The target was a mono/diheme cytochrome c family protein from Pseudoxanthomonas.

Target sequence: MGASGQAADAVPFTAQQSAQGARVYAQHCAACHGQQLEGFSGPVLAGPAFYGREMGVPLHATFQYMAREMPVGRPGSLRREDYAALMALILEKNGYPAGDVALDYDTALHADAPLYFHRP

Starting nanobody, numbered sequentially along the chain: QVQLVESGGGLVQPGGSLRLSCAASGIDIRDYFVGWYRQAPGKQRELVARSNPAGRAIYADSVKGRFTISRDNDKSTVYLQMNSLKPEDTAVYYCNIKLERFLGIGDYESWGQGTQVTVSS

In silico complex, binder last:
Amino acid sequence: MGASGQAADAVPFTAQQSAQGARVYAQHCAACHGQQLEGFSGPVLAGPAFYGREMGVPLHATFQYMAREMPVGRPGSLRREDYAALMALILEKNGYPAGDVALDYDTALHADAPLYFHRP
Amino acid sequence: QVQLVESGGGLVQPGGSLRLSCAASGIDIRDYFVGWYRQAPGKQRELVARSNPAGRAIYADSVKGRFTISRDNDKSTVYLQMNSLKPEDTAVYYCNIKLERFLGIGDYESWGQGTQVTVSS
């Protein structure tokens, strides 16, 4: 944490990347995880029912599992940039701010930042 | 300390209706999946209806169009409206609440004791 104590949770992704993620999500994920990532036949990915700050889920854990095991039926079948875009969408829907730096696949594989829902 | 208590079961004629209630204590159901399962004698427990935290529901094919799951978060109560009842709906009906998040860390599930529904002519 820097001198201000506020930059440590920043995770880079762009709004364009999140928009690409939304398109990929609609095609491959929404039927199971809900139109708004709220869960349906599959588990919750974002929103009030997701992990809270105290649960400290590392981003890399979510990303590694998604990239290896999802979509169900064709695990690992998407392009690397599509998995990064899906992660950007998950971040945006959990209240992380977009910025000017894209999230790349290898960064997501190793990111220790906690992934949780930021209450408005 | 969580308790789920079902009520509203009973004997009904074919074509009739019942409304089941499930009162939850010791838990805030707002962020949970809620559901109803049933078990007929000699059979495995099967899903009847399940609703995500946003209120979207999945139904077993055998009950679609006849049963409706709903909830009242302020009263911590889950409901199952059962219309056009058939003899094959005879079972013990169980309320279920479940927390399911990606990776499953800290996930939770609780069951009620069940309420009997009997549909006979």

All structures and outcomes were computed rather than measured, with each effect judged by comparing predicted interfaces.

The first trial made the edit Arg101→Tyr in the nanobody's CDR3. By the model, the variant was far less likely to bind than the incumbent, the best design so far and at this point the starting one. Arg101 had rested against Phe50 and Tyr51 in a target loop, whereas the tyrosine variant had no reliable placement on the target. Arginine can lay its long, flexible chain and flat charged tip along aromatic rings, a fit that a stiffer side chain may have been unable to copy.

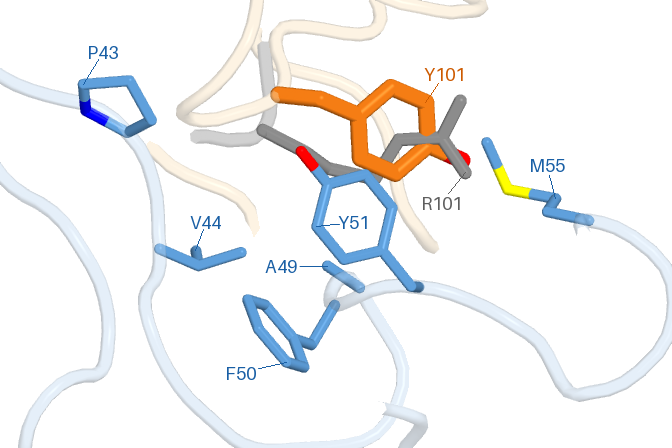
Arg101→Tyr is shown near target Phe50 and Tyr51, with the old side chain gray, the new one orange and the target's residues blue. The close-ups each come from a single predicted structure, whose polar contacts are dashed; the text follows the consensus of the predictions, so the two can differ.

Trial 2 tested Leu103→Trp, also in CDR3, and the result was greatly inferior by the score. The leucine had sat against Ala61, Thr62 and Tyr65 on a target helix. With tryptophan, the model could not settle on a complex. Both residues are hydrophobic, so the bulk and shape of the indole ring were the likelier problem.

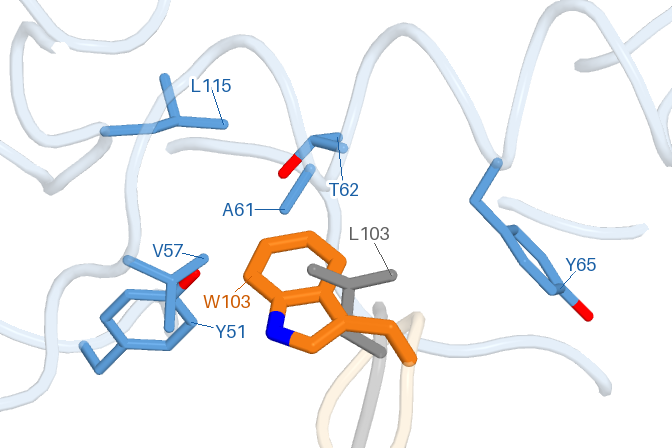
Leu103→Trp is shown with target Ala61, Thr62 and Tyr65.

Trial 3 combined Ile58→Leu/Leu103→Pro, a pair expected to hurt binding badly. In the incumbent, Ile58 of CDR2 lay against target Phe40 and Ser41, while Leu103 met the helix. No dependable pose remained after the two edits. One moved a side-chain branch and the other constrained the backbone, but this trial alone could not separate their effects.

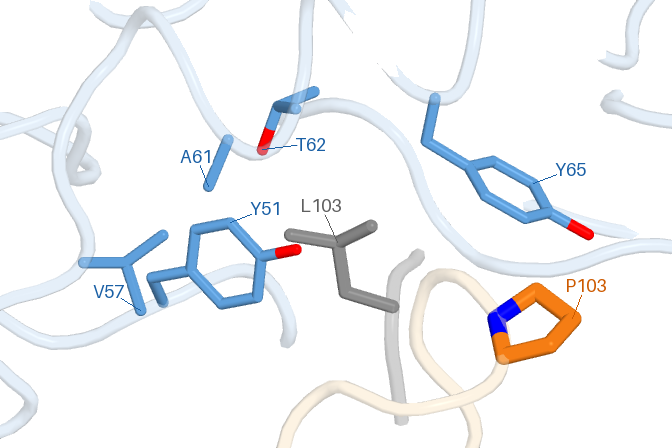
The Leu103→Pro edit of trial 3 is shown near target Ala61, Thr62 and Tyr65.

Glu100→Arg/Leu103→Pro, in trial 4, was also far inferior by the score. Glu100 of CDR3 had touched target Pro43 and formed a backbone-to-backbone hydrogen bond with target Val44. The variant reversed the charge there while replacing the leucine that faced the helix, and its position on the target became uncertain. Either edit could have been responsible.

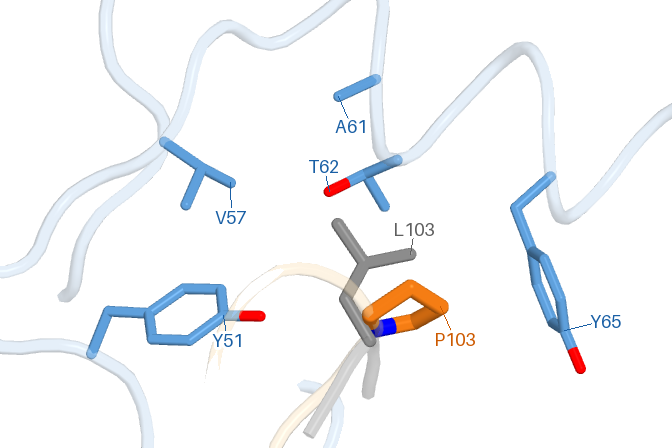
The Leu103→Pro edit of trial 4 is shown with target Tyr51, Val57, Ala61, Thr62 and Tyr65.

In trial 5, Ile105→Pro made binding much less likely, by the model. This CDR3 isoleucine had engaged target Tyr51 in two ways, through packing and through a hydrogen bond from the nanobody's backbone. The proline variant yielded no trustworthy complex. Proline lacks an amide hydrogen and restricts backbone angles, so it may have disturbed the loop geometry behind both interactions.

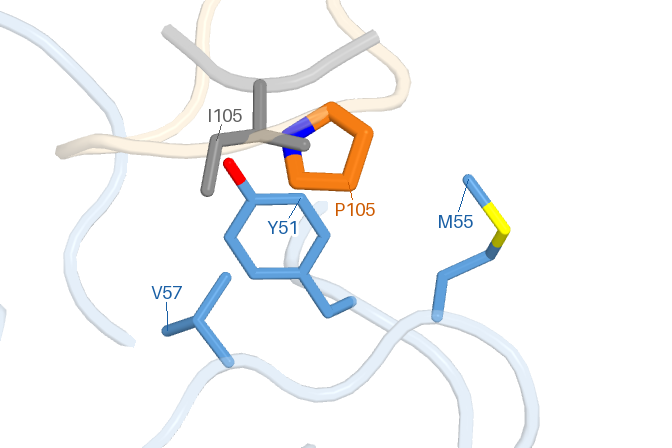
Ile105→Pro is shown beside target Tyr51, Met55 and Val57.

Trial 6 introduced Arg101→Leu, which was expected to hurt severely. Where arginine had lain against target Phe50 and Tyr51, leucine left the model without a convincing arrangement. Hydrophobic character alone evidently did not suffice beside these rings, and the missing reach or charge may have mattered.

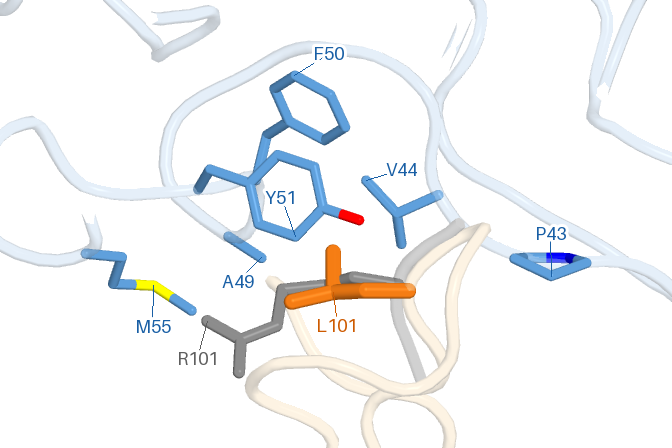
Arg101→Leu is shown near target Ala49, Phe50 and Tyr51.

The edit in trial 7, Ile105→Glu, proved markedly inferior by the score. The incumbent's packing and hydrogen bond with target Tyr51 gave way to an unresolved pose. Glutamate could in principle make the same backbone bond, but it put a negative charge where a nonpolar group had covered the tyrosine. The cost of partly removing that charge from water was a plausible cause.

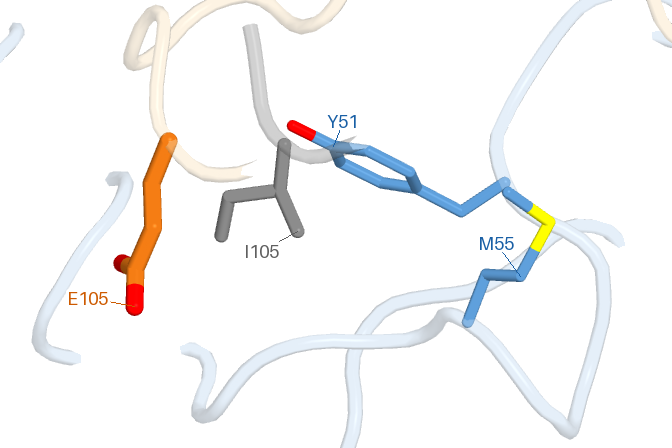
Ile105→Glu is shown next to target Tyr51 and Met55.

With Arg101→His in trial 8, the nanobody was far less likely to bind, by the model. No credible interface replaced the one in which arginine met target Phe50 and Tyr51. Histidine is sometimes grouped with arginine as a basic residue, but it is shorter and mostly uncharged at neutral pH, which may have made it a poor substitute.

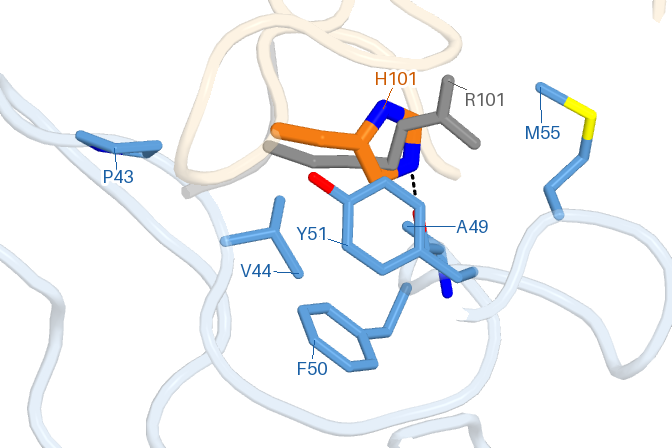
Arg101→His is shown with target Phe50, Tyr51 and neighboring residues.

Trial 9 took Leu103→Pro by itself, and the variant was far inferior by the score. Leucine's fit against target Ala61, Thr62 and Tyr65 again gave way to an uncertain complex. Proline probably reached the helix poorly and may have bent the loop as well. This edit was enough to account for trials 3 and 4, which therefore said little about Ile58→Leu or Glu100→Arg.

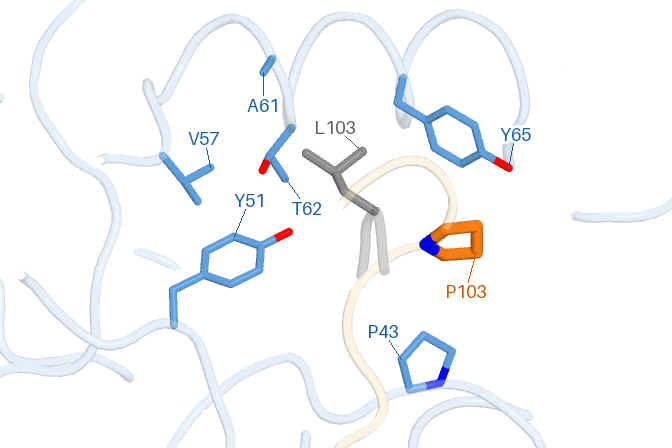
Leu103→Pro is shown near target Ala61, Thr62 and Tyr65.

Ile105→Phe, the edit in trial 10, was expected to hurt, though less than the earlier edits at this position. Phenylalanine preserved the backbone hydrogen bond and the packing with target Tyr51, and it also reached target Val57. The contacts thus did not explain the decline. A flat ring may have fitted less comfortably than the compact, branched isoleucine.

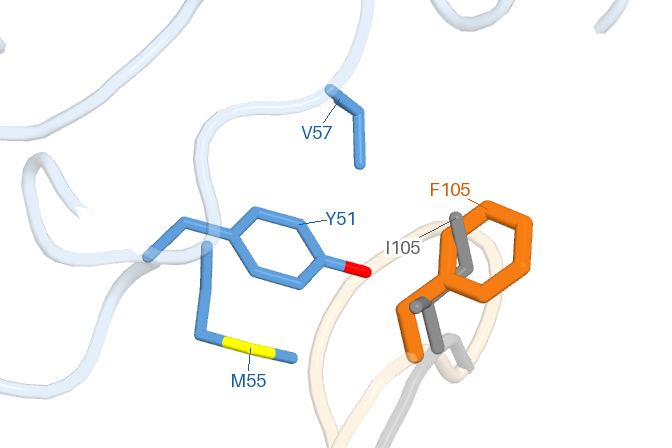
Ile105→Phe is shown with target Tyr51, Met55 and Val57.

Trial 11 made Arg101→Ser and sharply lowered the modelled likelihood of binding. Serine was probably too short to cover target Phe50 and Tyr51 as arginine had, and the nanobody could not be placed with confidence. Aromatic, aliphatic and polar replacements had all fared poorly, suggesting that the site depended on arginine's combination of length, flat tip and charge.

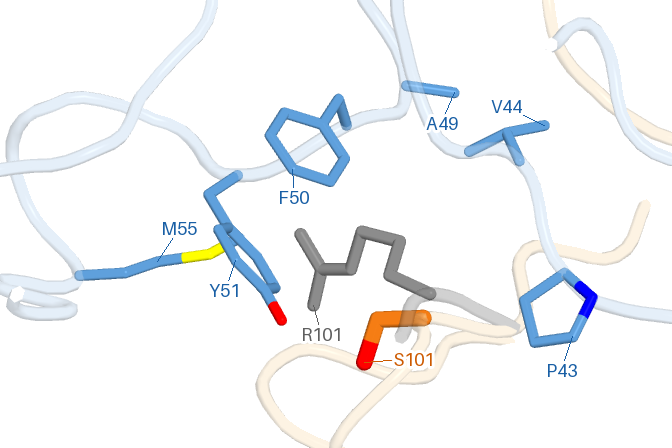
Arg101→Ser is shown near target Ala49, Phe50 and Tyr51.

In trial 12, Glu100→Gly was much inferior by the score. Glutamate had provided a contact with target Pro43 and a main-chain hydrogen bond with target Val44, while the glycine variant had no well-defined pose. Glycine retains the atoms needed for that bond, so the loss of side-chain packing or a looser CDR3 was the more probable explanation.

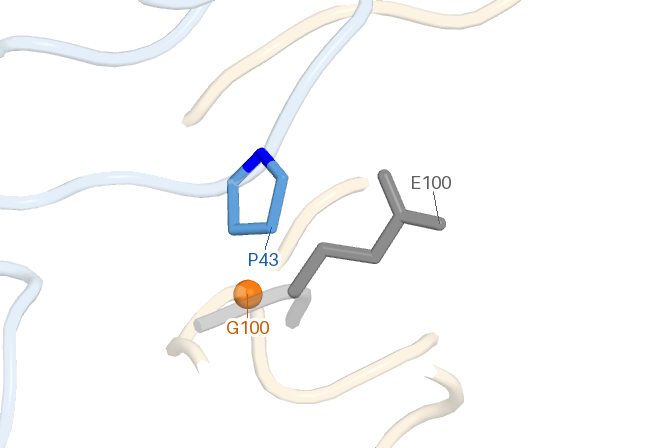
Glu100→Gly is shown beside target Pro43.

Trial 13 tested Ile105→Met, which left the nanobody less likely to bind, by the model. The decline was clear without being large, although the predicted complex was too uncertain to show whether the contacts with target Tyr51 survived. Methionine is nonpolar but unbranched and flexible. Together with the phenylalanine result, this suggested that isoleucine's shape counted as well as its hydrophobicity.

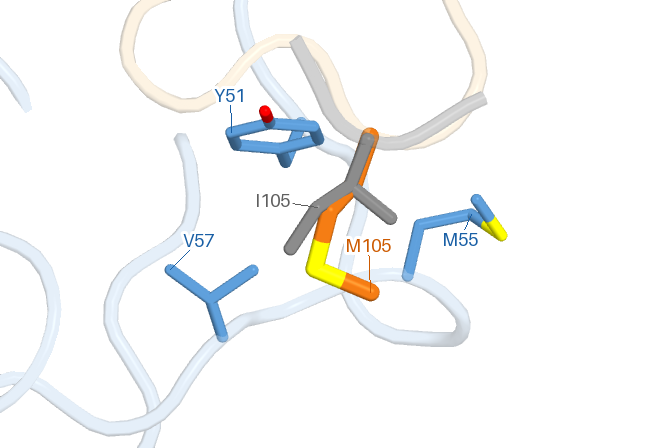
Ile105→Met is shown near target Tyr51, Met55 and Val57.

Trial 14 made Pro53→Leu in CDR2, and the variant was superior by the score. Proline had only grazed target Glu38. Leucine kept that faint contact and brushed target Ala49 too. Such small differences hardly explained the gain, though a longer nonpolar side chain or a less constrained backbone might have helped CDR2 settle against the target. The variant became the incumbent.

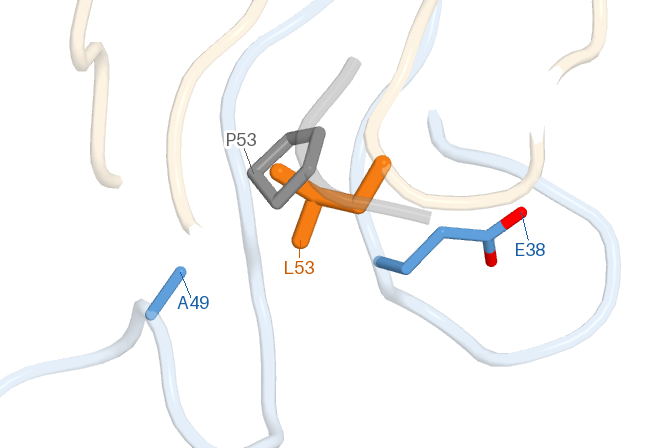
Pro53→Leu is shown with target Glu38 and Ala49.

Glu100→Trp, added to that design in trial 15, was expected to help. Glutamate had packed only against target Pro43, whereas tryptophan spread across Ser41, Gly42 and Pro43 and kept the backbone hydrogen bond with Val44. Glycine leaves the target's main chain exposed and proline offers a nonpolar ring, so this stretch plausibly suited a broad, flat indole. The gain came despite the loss of a hydrogen bond from nanobody Arg50 to the backbone of target Phe40. Trp100 was carried forward along with Leu53.

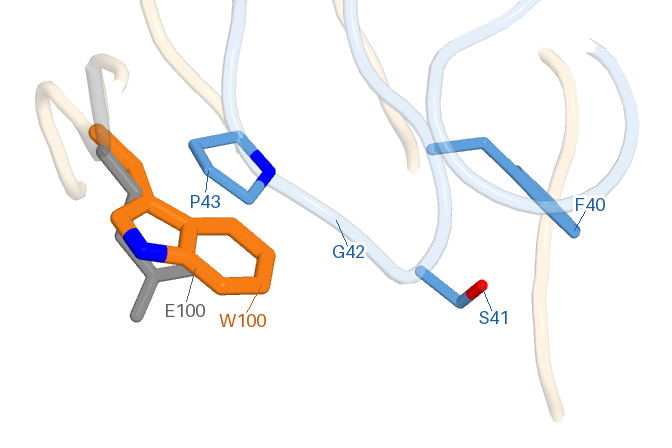
Glu100→Trp is shown beside target Phe40, Ser41, Gly42 and Pro43.

Trial 16 applied Arg30→Ala/Ala54→Leu to the new incumbent and made it more likely to bind, by the model. Position 30, in CDR1, had no persistent contact with the target before or after. In CDR2, Ala54 had scarcely reached target Glu38, while leucine packed against both Gln36 and Glu38, perhaps along the nonpolar stems of these polar side chains. That was the visible change, but neither edit was tested alone, so the credit belonged to the pair. Both edits joined the incumbent.

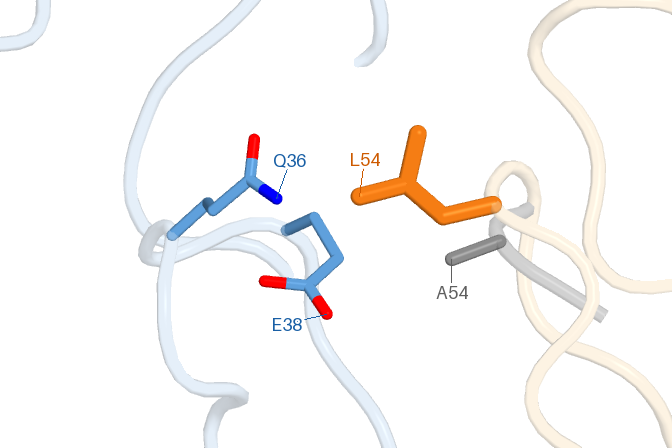
The Ala54→Leu edit is shown with target Gln36 and Glu38.

In trial 17, Trp100→Arg was far inferior to that incumbent by the score. Arginine still touched target Gly42 and Pro43 and retained the backbone bond with Val44, but it traded packing on Ser41 for a hydrogen bond to that residue's backbone. Nanobody Arg101 also gained a hydrogen bond to the backbone of target Phe50. The added bonds did not compensate, perhaps because exposed hydrogen bonds compete with water, while the rigid indole had provided broad cover. Trp100 stayed.

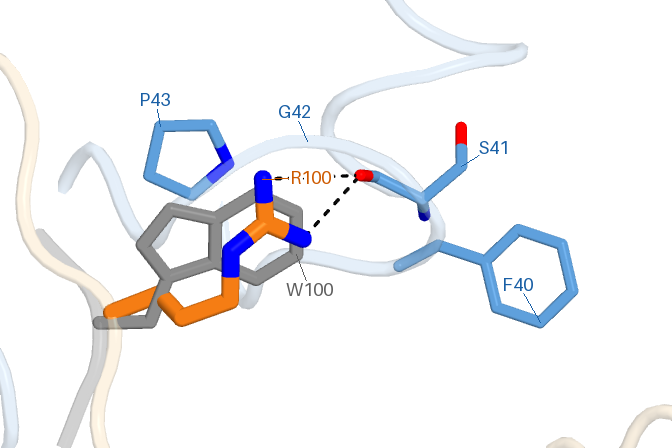
Trp100→Arg is shown near target Ser41, Gly42 and Pro43.

Trial 18 made Trp100→Leu, which was expected to hurt considerably. Leucine maintained the contact with target Pro43 and the backbone bond with Val44 but no longer covered Ser41 or Gly42. Nanobody Asp31 also lost its packing against target Ala49. Tryptophan's advantage therefore seemed to lie in the breadth of its ring, which a smaller hydrophobic residue could not supply. The incumbent was retained.

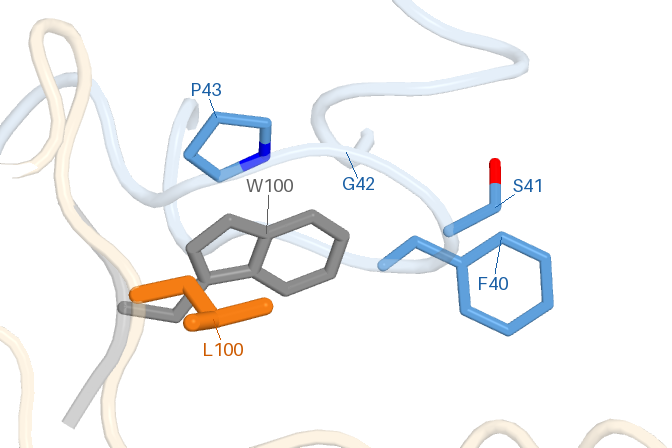
Trp100→Leu is shown with target Ser41, Gly42 and Pro43.

The best design overall came from trial 16 and carried Arg30→Ala/Pro53→Leu/Ala54→Leu/Glu100→Trp. It was far superior to the starting nanobody by the score, and its interface was predicted with confidence.

Final sequence: QVQLVESGGGLVQPGGSLRLSCAASGIDIADYFVGWYRQAPGKQRELVARSNLLGRAIYADSVKGRFTISRDNDKSTVYLQMNSLKPEDTAVYYCNIKLWRFLGIGDYESWGQGTQVTVSS

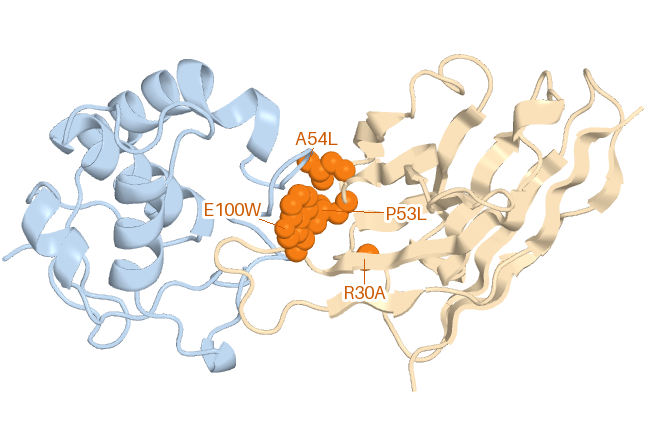
The whole final complex is shown with the target pale blue, the nanobody pale orange and the side chains that differ from the start as orange spheres.

The predictions favored a binder whose CDR3 filled the region between the target's loops and its helix around Thr62 and Tyr65. At the center, nanobody Phe102 packed against target His33, Leu45, Thr62, Tyr65, Met66 and Met70, and its backbone bonded to Val44 and Tyr51. It was never edited, so its importance was inferred from contacts alone. Around it, the preferred residues were a broad tryptophan at 100 over target Ser41 to Pro43, a long arginine at 101 against Ala49 to Tyr51, a medium-sized leucine at 103 against the helix, and a branched isoleucine at 105 against Tyr51 and Val57. The backbones of nanobody Gly104 and Ile105 added hydrogen bonds to target Tyr51.

Beyond CDR3, nanobody Phe33, Arg56 and Ile58 gathered around target Phe40, Asn52 hydrogen-bonded to target Glu38 and Gly39, and Asp31 met target Pro48 and Ala49. None of these was tested alone. The model favored leucine at 53, which finally packed on target Ala49, and leucine at 54 beside target Gln36 and Glu38, the latter assessed only together with Ala30.

The predictions argued against glycine, leucine or arginine at 100, every tested replacement of Arg101, tryptophan or proline at 103, and proline or glutamate at 105, where phenylalanine and methionine carried smaller penalties. On the whole, they favored preserving the fit of residues 101 to 105 and extending nonpolar packing over the target loop from Gln36 to Pro43. An extra contact or hydrogen bond did not by itself ensure better predicted binding.